Biochemist: A tryptophan sits on a helix of our target, a soluble lytic murein transglycosylase from Thermosipho, possibly just one domain of it. A 91-residue minibinder is modelled against that helix.

The target sequence is MDEKIEEYIEETCIANNVDPDLVKAIIMTESGGNTDAESYYARGLMQISKIALKEINDLYRLNLTWDDMFNPYHNISIGVLYLKRLIDYFITKYPYNPFSVNFAIMAYNFGIGMVNQWLRNTKPDNRFIDEYIPKETRDHLLDVMWWYTYFRNRKIDK

The starting binder is MRRRRFGSDIYFVSFFFFFISMVGDIEDPERFWRKLNSMSDEDAREFLRDNYEDAEEKLEERFRRGRISREEYEKLKEILERFFDIMLRQL

Here is the predicted structure of the unmutated complex.
């Protein structure tokens, strides 16, 4: 990944109290670091959806466009703000649940409504959630963890 | 330094507890965390190594019984190894 892009990730995450290794892990999982990545519903490094873009634009009174999502700096800004919104939501909703950050990452991929629906339909504790998580969501979480531990392990080498 | 035993890192803690609950069958992650933070550095290293070995053995058993593919086993083992290496390096 480009040095300037990595610096922007670090700065943006610090400003928003989000772990930069988590954001780097999401970038690798979603796009492999390709600023031009595009699916039918998502664009750029963090695979920002039109829904996420609209939501963050409205919340922060921004006017970024769908084409701006190919710009790595705009993409990271929207993606980090959207991720922070999800993390804050689940930490507030489940303040004593050790998995609240995992719920936010599930929602980043799967949608907050679907995660909430899934949580209503499972056991209240959710400590043994492997059996209850849809395979696609589980695989996405494992990919994020694989990259997160990769980046985290490299920081500790000193 | 004793203050660096991961207590304030909600991202690492959340990921580790979720992952180890999935592969290591730890029933009480909070109890695991309390034990780790109450030990000397020497005892903590042994505790972490013992728990790593236990989790790896259970993961290998799932593979041998056909519950997970070779590809999934290799990925989970790598994640497991990294989590414990991260913790061991910070003692």

How do they meet?

Structural biologist: All structures and binding effects here are computed, and none is measured. The binder's first helix lies along the target's Val101, Ile105 and Met145, while its fourth covers the target's tryptophan, Trp146, and Thr149.

Biochemist: What do Ile10Ala and Lys75Ala do to the binder?

Structural biologist: Predicted binding is weaker, so the starting design stays. Ile10 hardly reached the target, but Lys75 lay against the target's Leu142 and Trp146 and formed a salt bridge with Asp143. Alanine only grazes Trp146, making this the likelier cause.

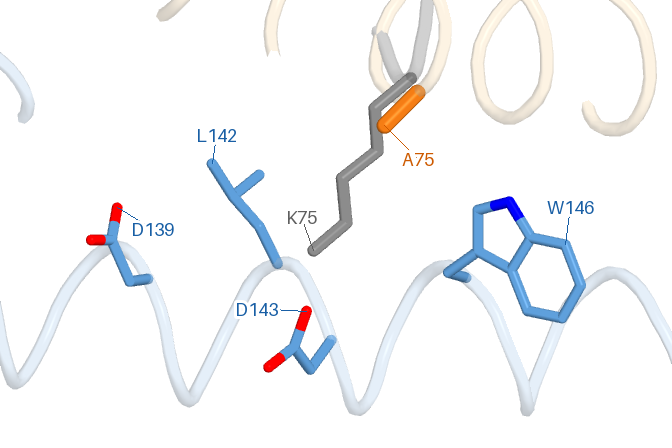
Lys75Ala near the target's Leu142, Asp143 and Trp146, with the old side chain gray, the new one orange and target residues blue. Dashes in these pictures mark polar contacts in a single prediction; the text counts only contacts that most of the models share.

Biochemist: And Ile10Leu, Phe12Gln, Phe18Tyr and Lys75Leu together?

Structural biologist: They are predicted to weaken binding greatly. Leu10 gains packing, but Gln12 barely reaches the target's Tyr148 and Arg152, and Leu75 cannot pair with its Asp143. Tyr18 leaves the target's Phe99 and Asn102, perhaps because its hydroxyl suits that largely nonpolar patch poorly.

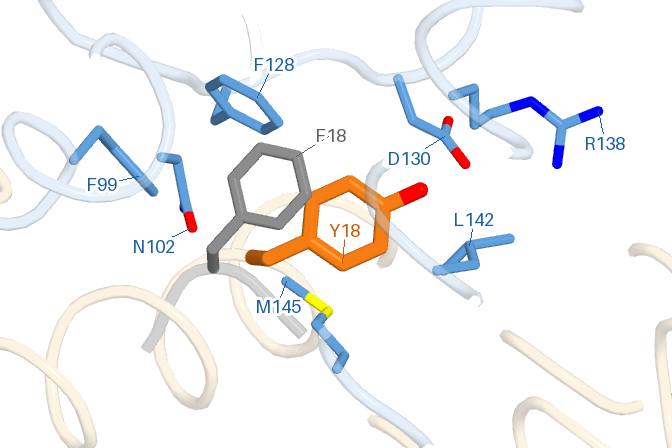
Phe18Tyr among the target's Phe99, Asn102, Phe128 and Met145.

Biochemist: What about Tyr11Arg with Phe15His, in the first helix?

Structural biologist: That mutant is expected to be a much weaker binder, and its pose shifts. Both original rings lay on hydrophobic target residues, Tyr11 on Leu22 and Ile87, Phe15 on Ile105 and Met145. The polar replacements abandon these, and Arg11, despite a salt bridge to the target's Glu10, lands near its positive Arg152 and Lys155.

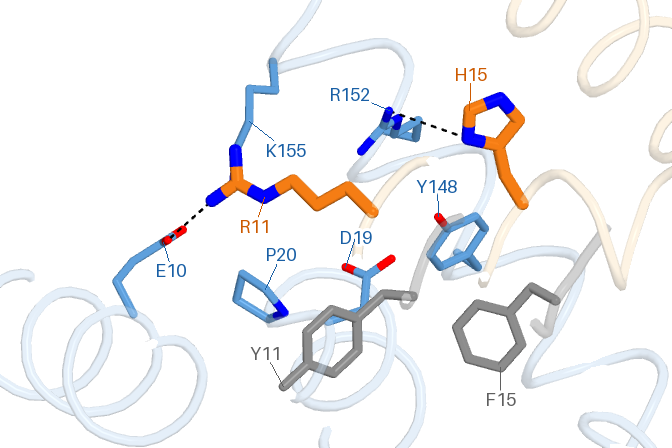
Tyr11Arg and Phe15His near the target's Glu10, Tyr148 and Arg152, with the old binder laid onto the new pose.

Biochemist: How does Asp9Lys with Phe12Ala fare?

Structural biologist: Predicted binding is far weaker. Both original residues engaged the target's Arg152, Asp9 through a salt bridge and Phe12 through packing. Lysine puts a like charge there and alanine removes the ring, so either could be responsible.

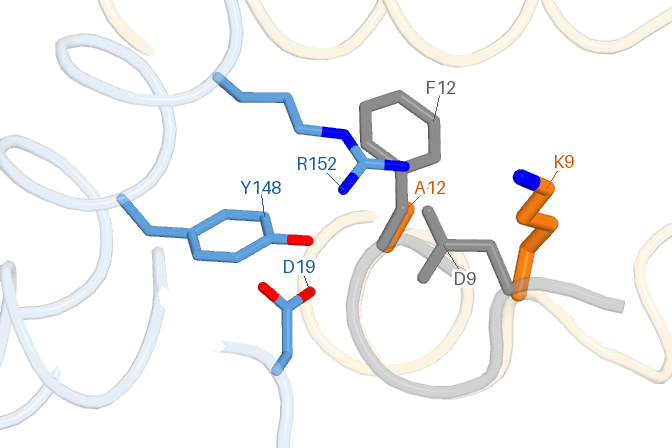
Asp9Lys and Phe12Ala beside the target's Asp19, Tyr148 and Arg152.

Biochemist: Suppose we take Phe15Ile and Glu71Arg.

Structural biologist: The pair is predicted to strengthen binding, giving a new best design so far. Ile15 keeps the target's Ile105, Met145 and Tyr148, trading Leu22 and Val144 for Val101. A smaller hydrophobic side chain may fit more comfortably. Arg71 makes no lasting target contact, though its contribution cannot be excluded.

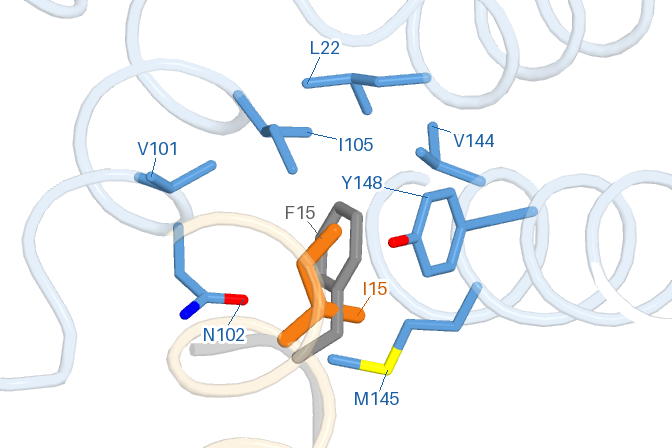
Phe15Ile among the target's Val101, Ile105, Met145 and Tyr148.

Biochemist: On that background, what follows from Asp9Gln, Phe18Tyr, Arg82Ile and Asp85Thr?

Structural biologist: They are predicted to destabilize the complex severely, and the binder moves. Tyr18 again leaves the target's Phe99, now hydrogen bonding to Asp130. Ile82 loses arginine's hold on the target's Trp146, and Gln9 swaps the Arg152 salt bridge for a hydrogen bond. Position 85 had little contact to lose.

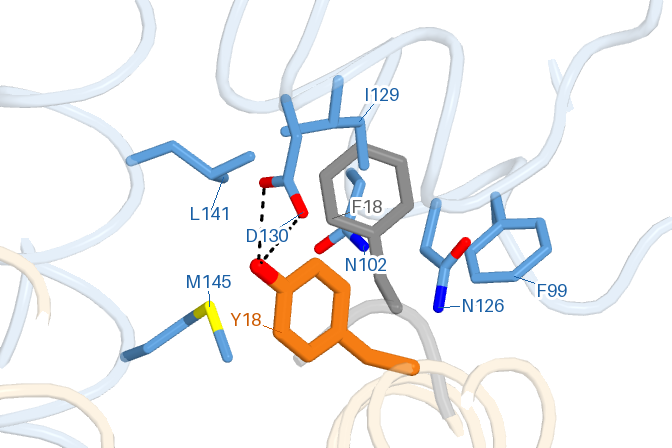
Phe18Tyr near the target's Phe99, Asn126, Asp130 and Met145.

Biochemist: And Arg82Tyr with Ile86Met, in the fourth helix?

Structural biologist: Predicted binding is much weaker, with a shifted pose. Arg82 packed against the target's Trp146, Thr149 and Tyr150 and donated a hydrogen bond to the Trp146 backbone. Tyrosine loses that bond and moves toward the target's Arg152. Met86 keeps the target's Ile156 but releases Arg152 and Asn153.

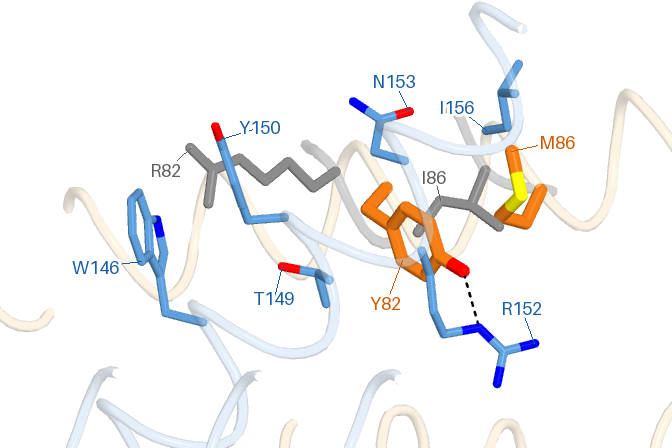
Arg82Tyr and Ile86Met along the target's Trp146, Thr149, Arg152 and Ile156.

Biochemist: What happens with Ser14Lys, Phe17Ser, Phe18Met and Gln90Glu?

Structural biologist: This mutant is expected to be a stronger binder and becomes the best design so far. Lys14 reaches the target's Asn97 backbone and Ser100 with hydrogen bonds, and Ser17 settles against its Phe99. Flexible, nonpolar Met18 keeps most of phenylalanine's partners, exchanging the target's Ile133 for Phe128. Glu90 gains a salt bridge with the target's Arg152, and the binder's Glu27 gains one with Arg127. No single substitution can take the credit.

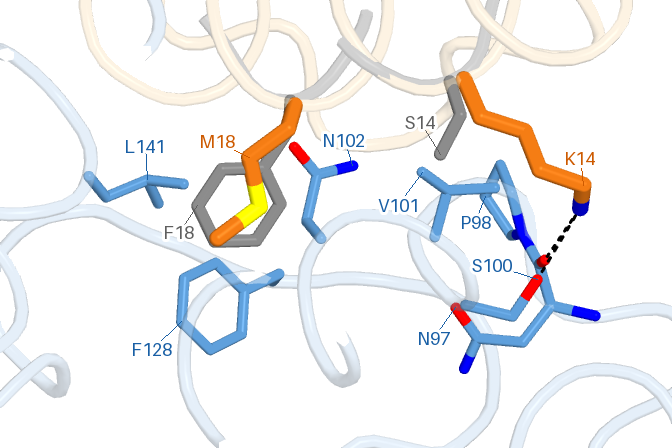
Phe18Met and Ser14Lys near the target's Asn97, Ser100, Asn102 and Phe128.

Biochemist: From there, how about Tyr11Phe, Met18Glu, Ile79Met and Arg89Ser?

Structural biologist: They are predicted to weaken binding. Glu18 hydrogen bonds to the target's backbone around Val101 but abandons Leu141 and Met145, probably a poor exchange. Phe11 and Ser89 lose hydrogen bonds to the target's Asn17 and Asn153, respectively, while Met79 adds contact with Thr149.

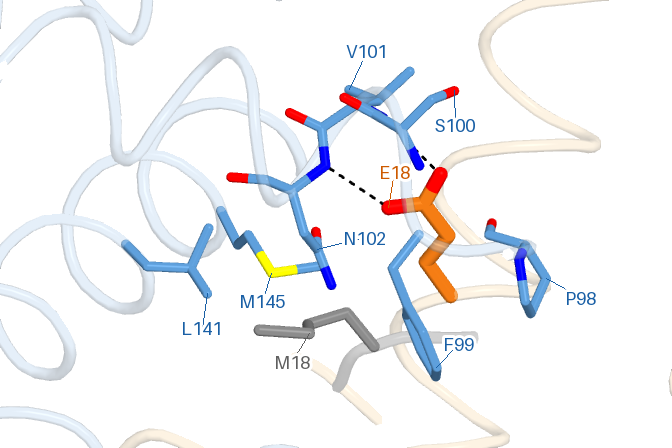
Met18Glu near the target's Val101, Asn102, Leu141 and Met145.

Biochemist: What of Arg62Ile, Glu72Asp, Glu78Leu and Arg82Lys?

Structural biologist: The mutant is inferior by the score. Leu78 and Lys82 both lose their hydrogen bonds to the target's Trp146, suggesting that positive charge alone does not replace arginine. Ile62 forfeits a salt bridge with the target's Asp130. Asp72 still pairs with the target's Arg138 but sits near its negative Asp139.

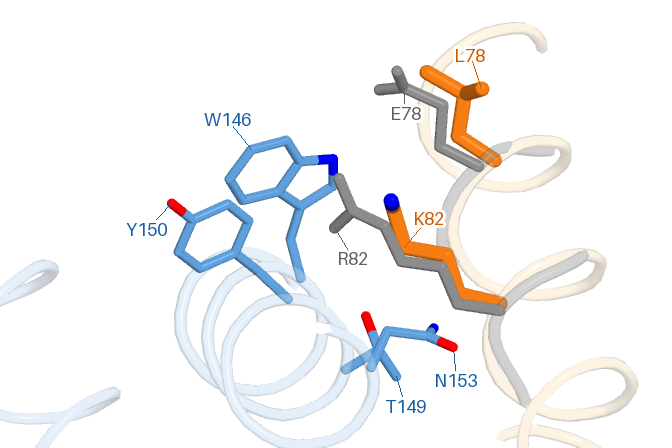
Arg82Lys and Glu78Leu beside the target's Trp146, Thr149 and Tyr150.

Biochemist: And Met22Arg with Trp33Leu?

Structural biologist: Predicted binding is far weaker, and the pose changes. Met22 rested on the target's Asp130, Ile133 and Leu142, whereas arginine only brushes Asn126. Position 33 has no stable target contact either way, so any effect there might come through the binder's own fold.

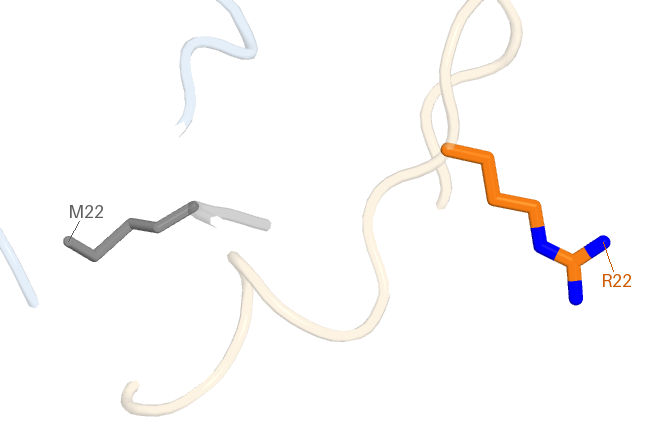
Met22Arg, with the old binder laid onto the new pose and no target residue close enough to draw.

Biochemist: What comes of Lys14Asn and Ile79Ala?

Structural biologist: Predicted binding is about the same, and the best design so far stands. Asn14 still hydrogen bonds to the target's loop and helix junction, now through the Ser100 and Val101 backbone. Ala79 gives up the target's Met145 but keeps Trp146. Both positions seem tolerant of smaller residues, unless their effects cancel.

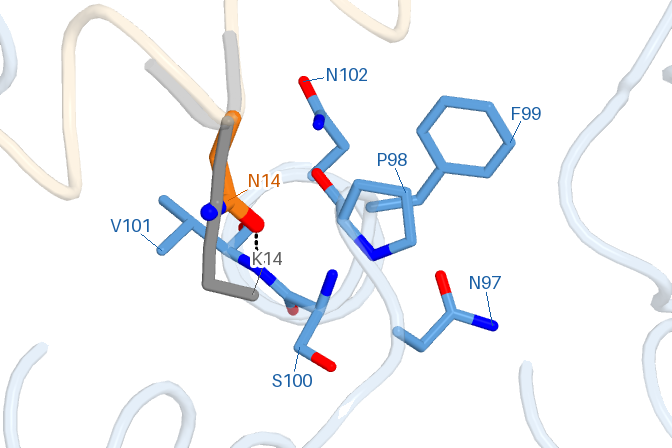
Lys14Asn beside the target's Asn97, Ser100, Val101 and Asn102.

Biochemist: How does Met22Arg do alongside Arg82Met?

Structural biologist: The pair is predicted to destabilize the complex. Arg22 forms a salt bridge with the target's Asp130 but loses Ile133 and Leu142. Met82 preserves arginine's packing, yet cannot donate the hydrogen bond to the target's Trp146 backbone.

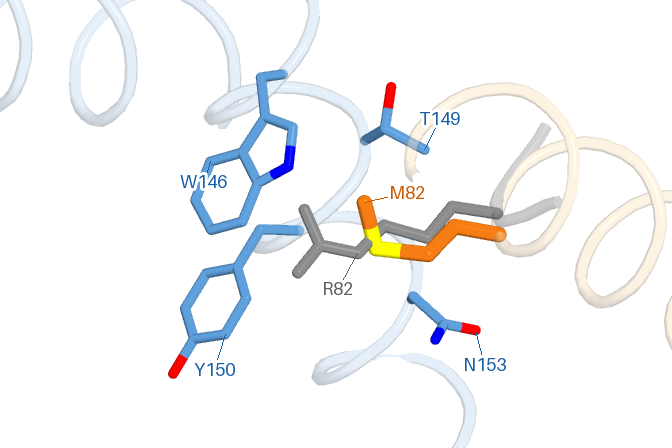
Arg82Met against the target's Trp146, Thr149 and Tyr150.

Biochemist: And Met22Arg with Phe83Gln?

Structural biologist: Here predicted binding is much weaker. Arg22 makes the same trade, and the binder's Phe19 also slips off the target's Leu142. Gln83 still touches the target's Thr149, so its contacts explain little. All mutants carrying Arg22 fare poorly, which suggests this position needs nonpolar packing, although that substitution never appears alone.

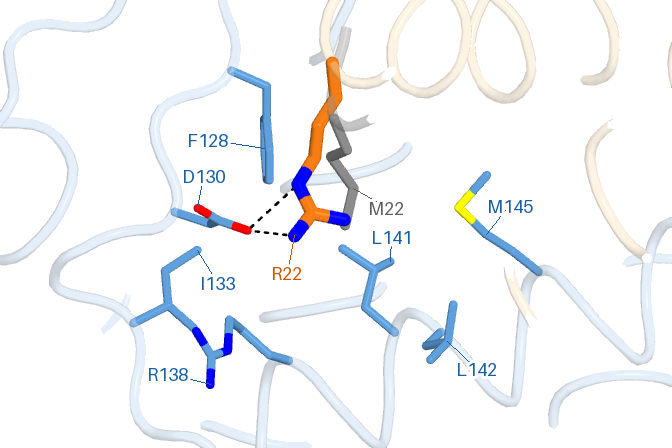
Met22Arg near the target's Asp130, Ile133 and Leu142.

Biochemist: What about Glu72Ile and Ile79Leu?

Structural biologist: That is expected to be a weaker binder. Leu79 touches the target's Met145 and Trp146 just as isoleucine did. Ile72 cannot make the salt bridge with the target's Arg138, the more evident loss.

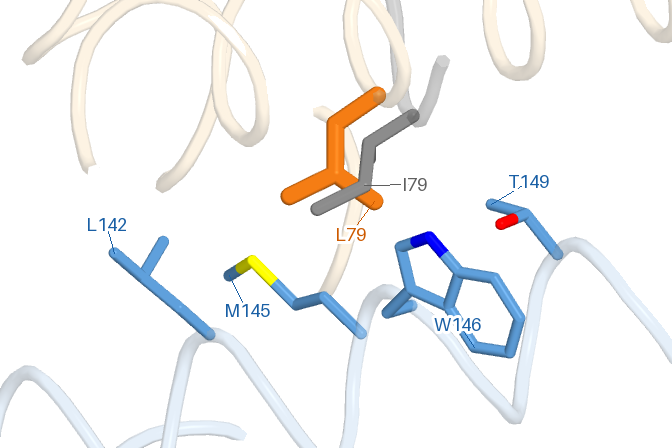
Ile79Leu beside the target's Met145 and Trp146.

Biochemist: Suppose the binder carries Lys75Trp and Ile79Phe.

Structural biologist: They are predicted to weaken binding sharply. Both rings add contact with the target's Leu142, but its Asp143 loses the salt bridge, as with every replacement of Lys75. The binder's Tyr11 and Lys14 also lose contacts, so the extra bulk may disturb how the first helix sits.

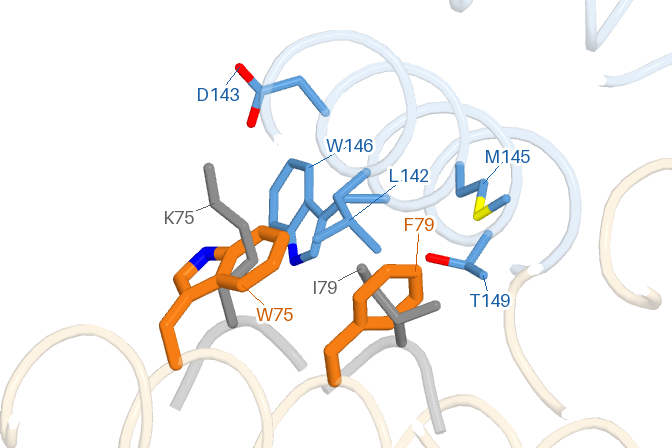
Ile79Phe and Lys75Trp near the target's Leu142, Asp143 and Trp146.

Biochemist: And Glu30Asp with Arg89Asp?

Structural biologist: Predicted binding is essentially unchanged, and neither substitution is kept. Position 30 barely meets the target either way. Asp89 loses the hydrogen bond to the target's Asn153 but still packs against Ile156, suggesting that bond is dispensable.

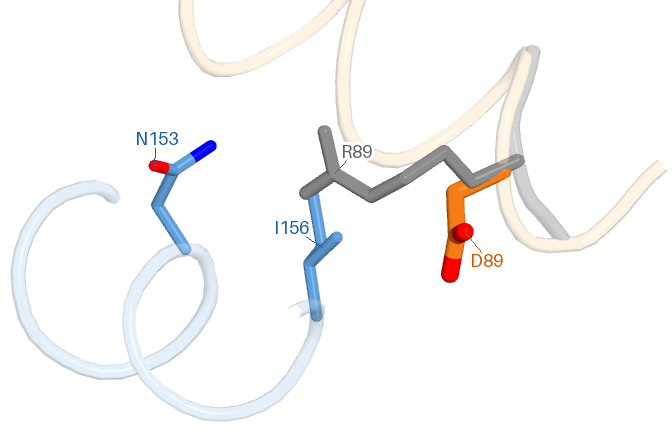
Arg89Asp beside the target's Asn153 and Ile156.

Biochemist: Which design comes out best overall?

Structural biologist: The one carrying Ser14Lys, Phe15Ile, Phe17Ser, Phe18Met, Glu71Arg and Gln90Glu. Its interface is confidently modelled, and its predicted binding is stronger than the starting design's.

Its sequence is MRRRRFGSDIYFVKIFSMFISMVGDIEDPERFWRKLNSMSDEDAREFLRDNYEDAEEKLEERFRRGRISRREYEKLKEILERFFDIMLREL

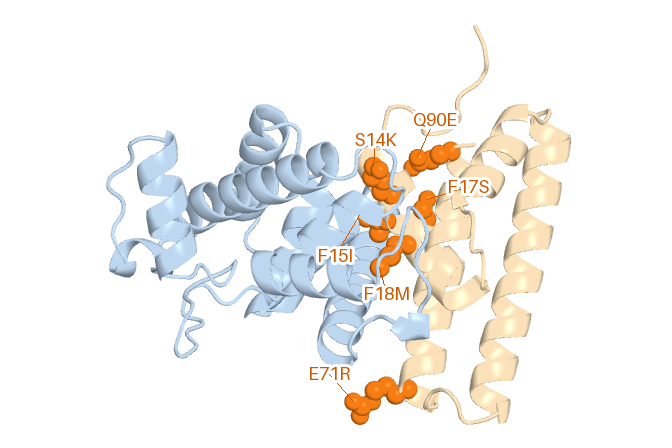
The final complex, with the target pale blue, the binder pale orange and side chains that differ from the start as orange spheres.

Biochemist: So what does this target want from a binder?

Structural biologist: The substitutions came in groups, so these lessons are inferences. The predictions favor a hydrophobic stripe on the binder's first helix, with Tyr11, Ile15, Met18 and Met22 covering the target's Leu22, Ile105, Met145 and Leu142, and a hydrogen-bonding side chain at binder position 14.

Around that stripe they favor complementary charges: the binder's Lys75 for the target's Asp143, Glu72 for Arg138, and Asp9 and Glu90 for Arg152. The target's Trp146 seems best served by the binder's Arg82, which both packs against it and bonds to its backbone.

The predictions argue against putting charged residues into the stripe, tyrosine at binder position 18, or large rings at 75 and 79 together, even when new contacts appear.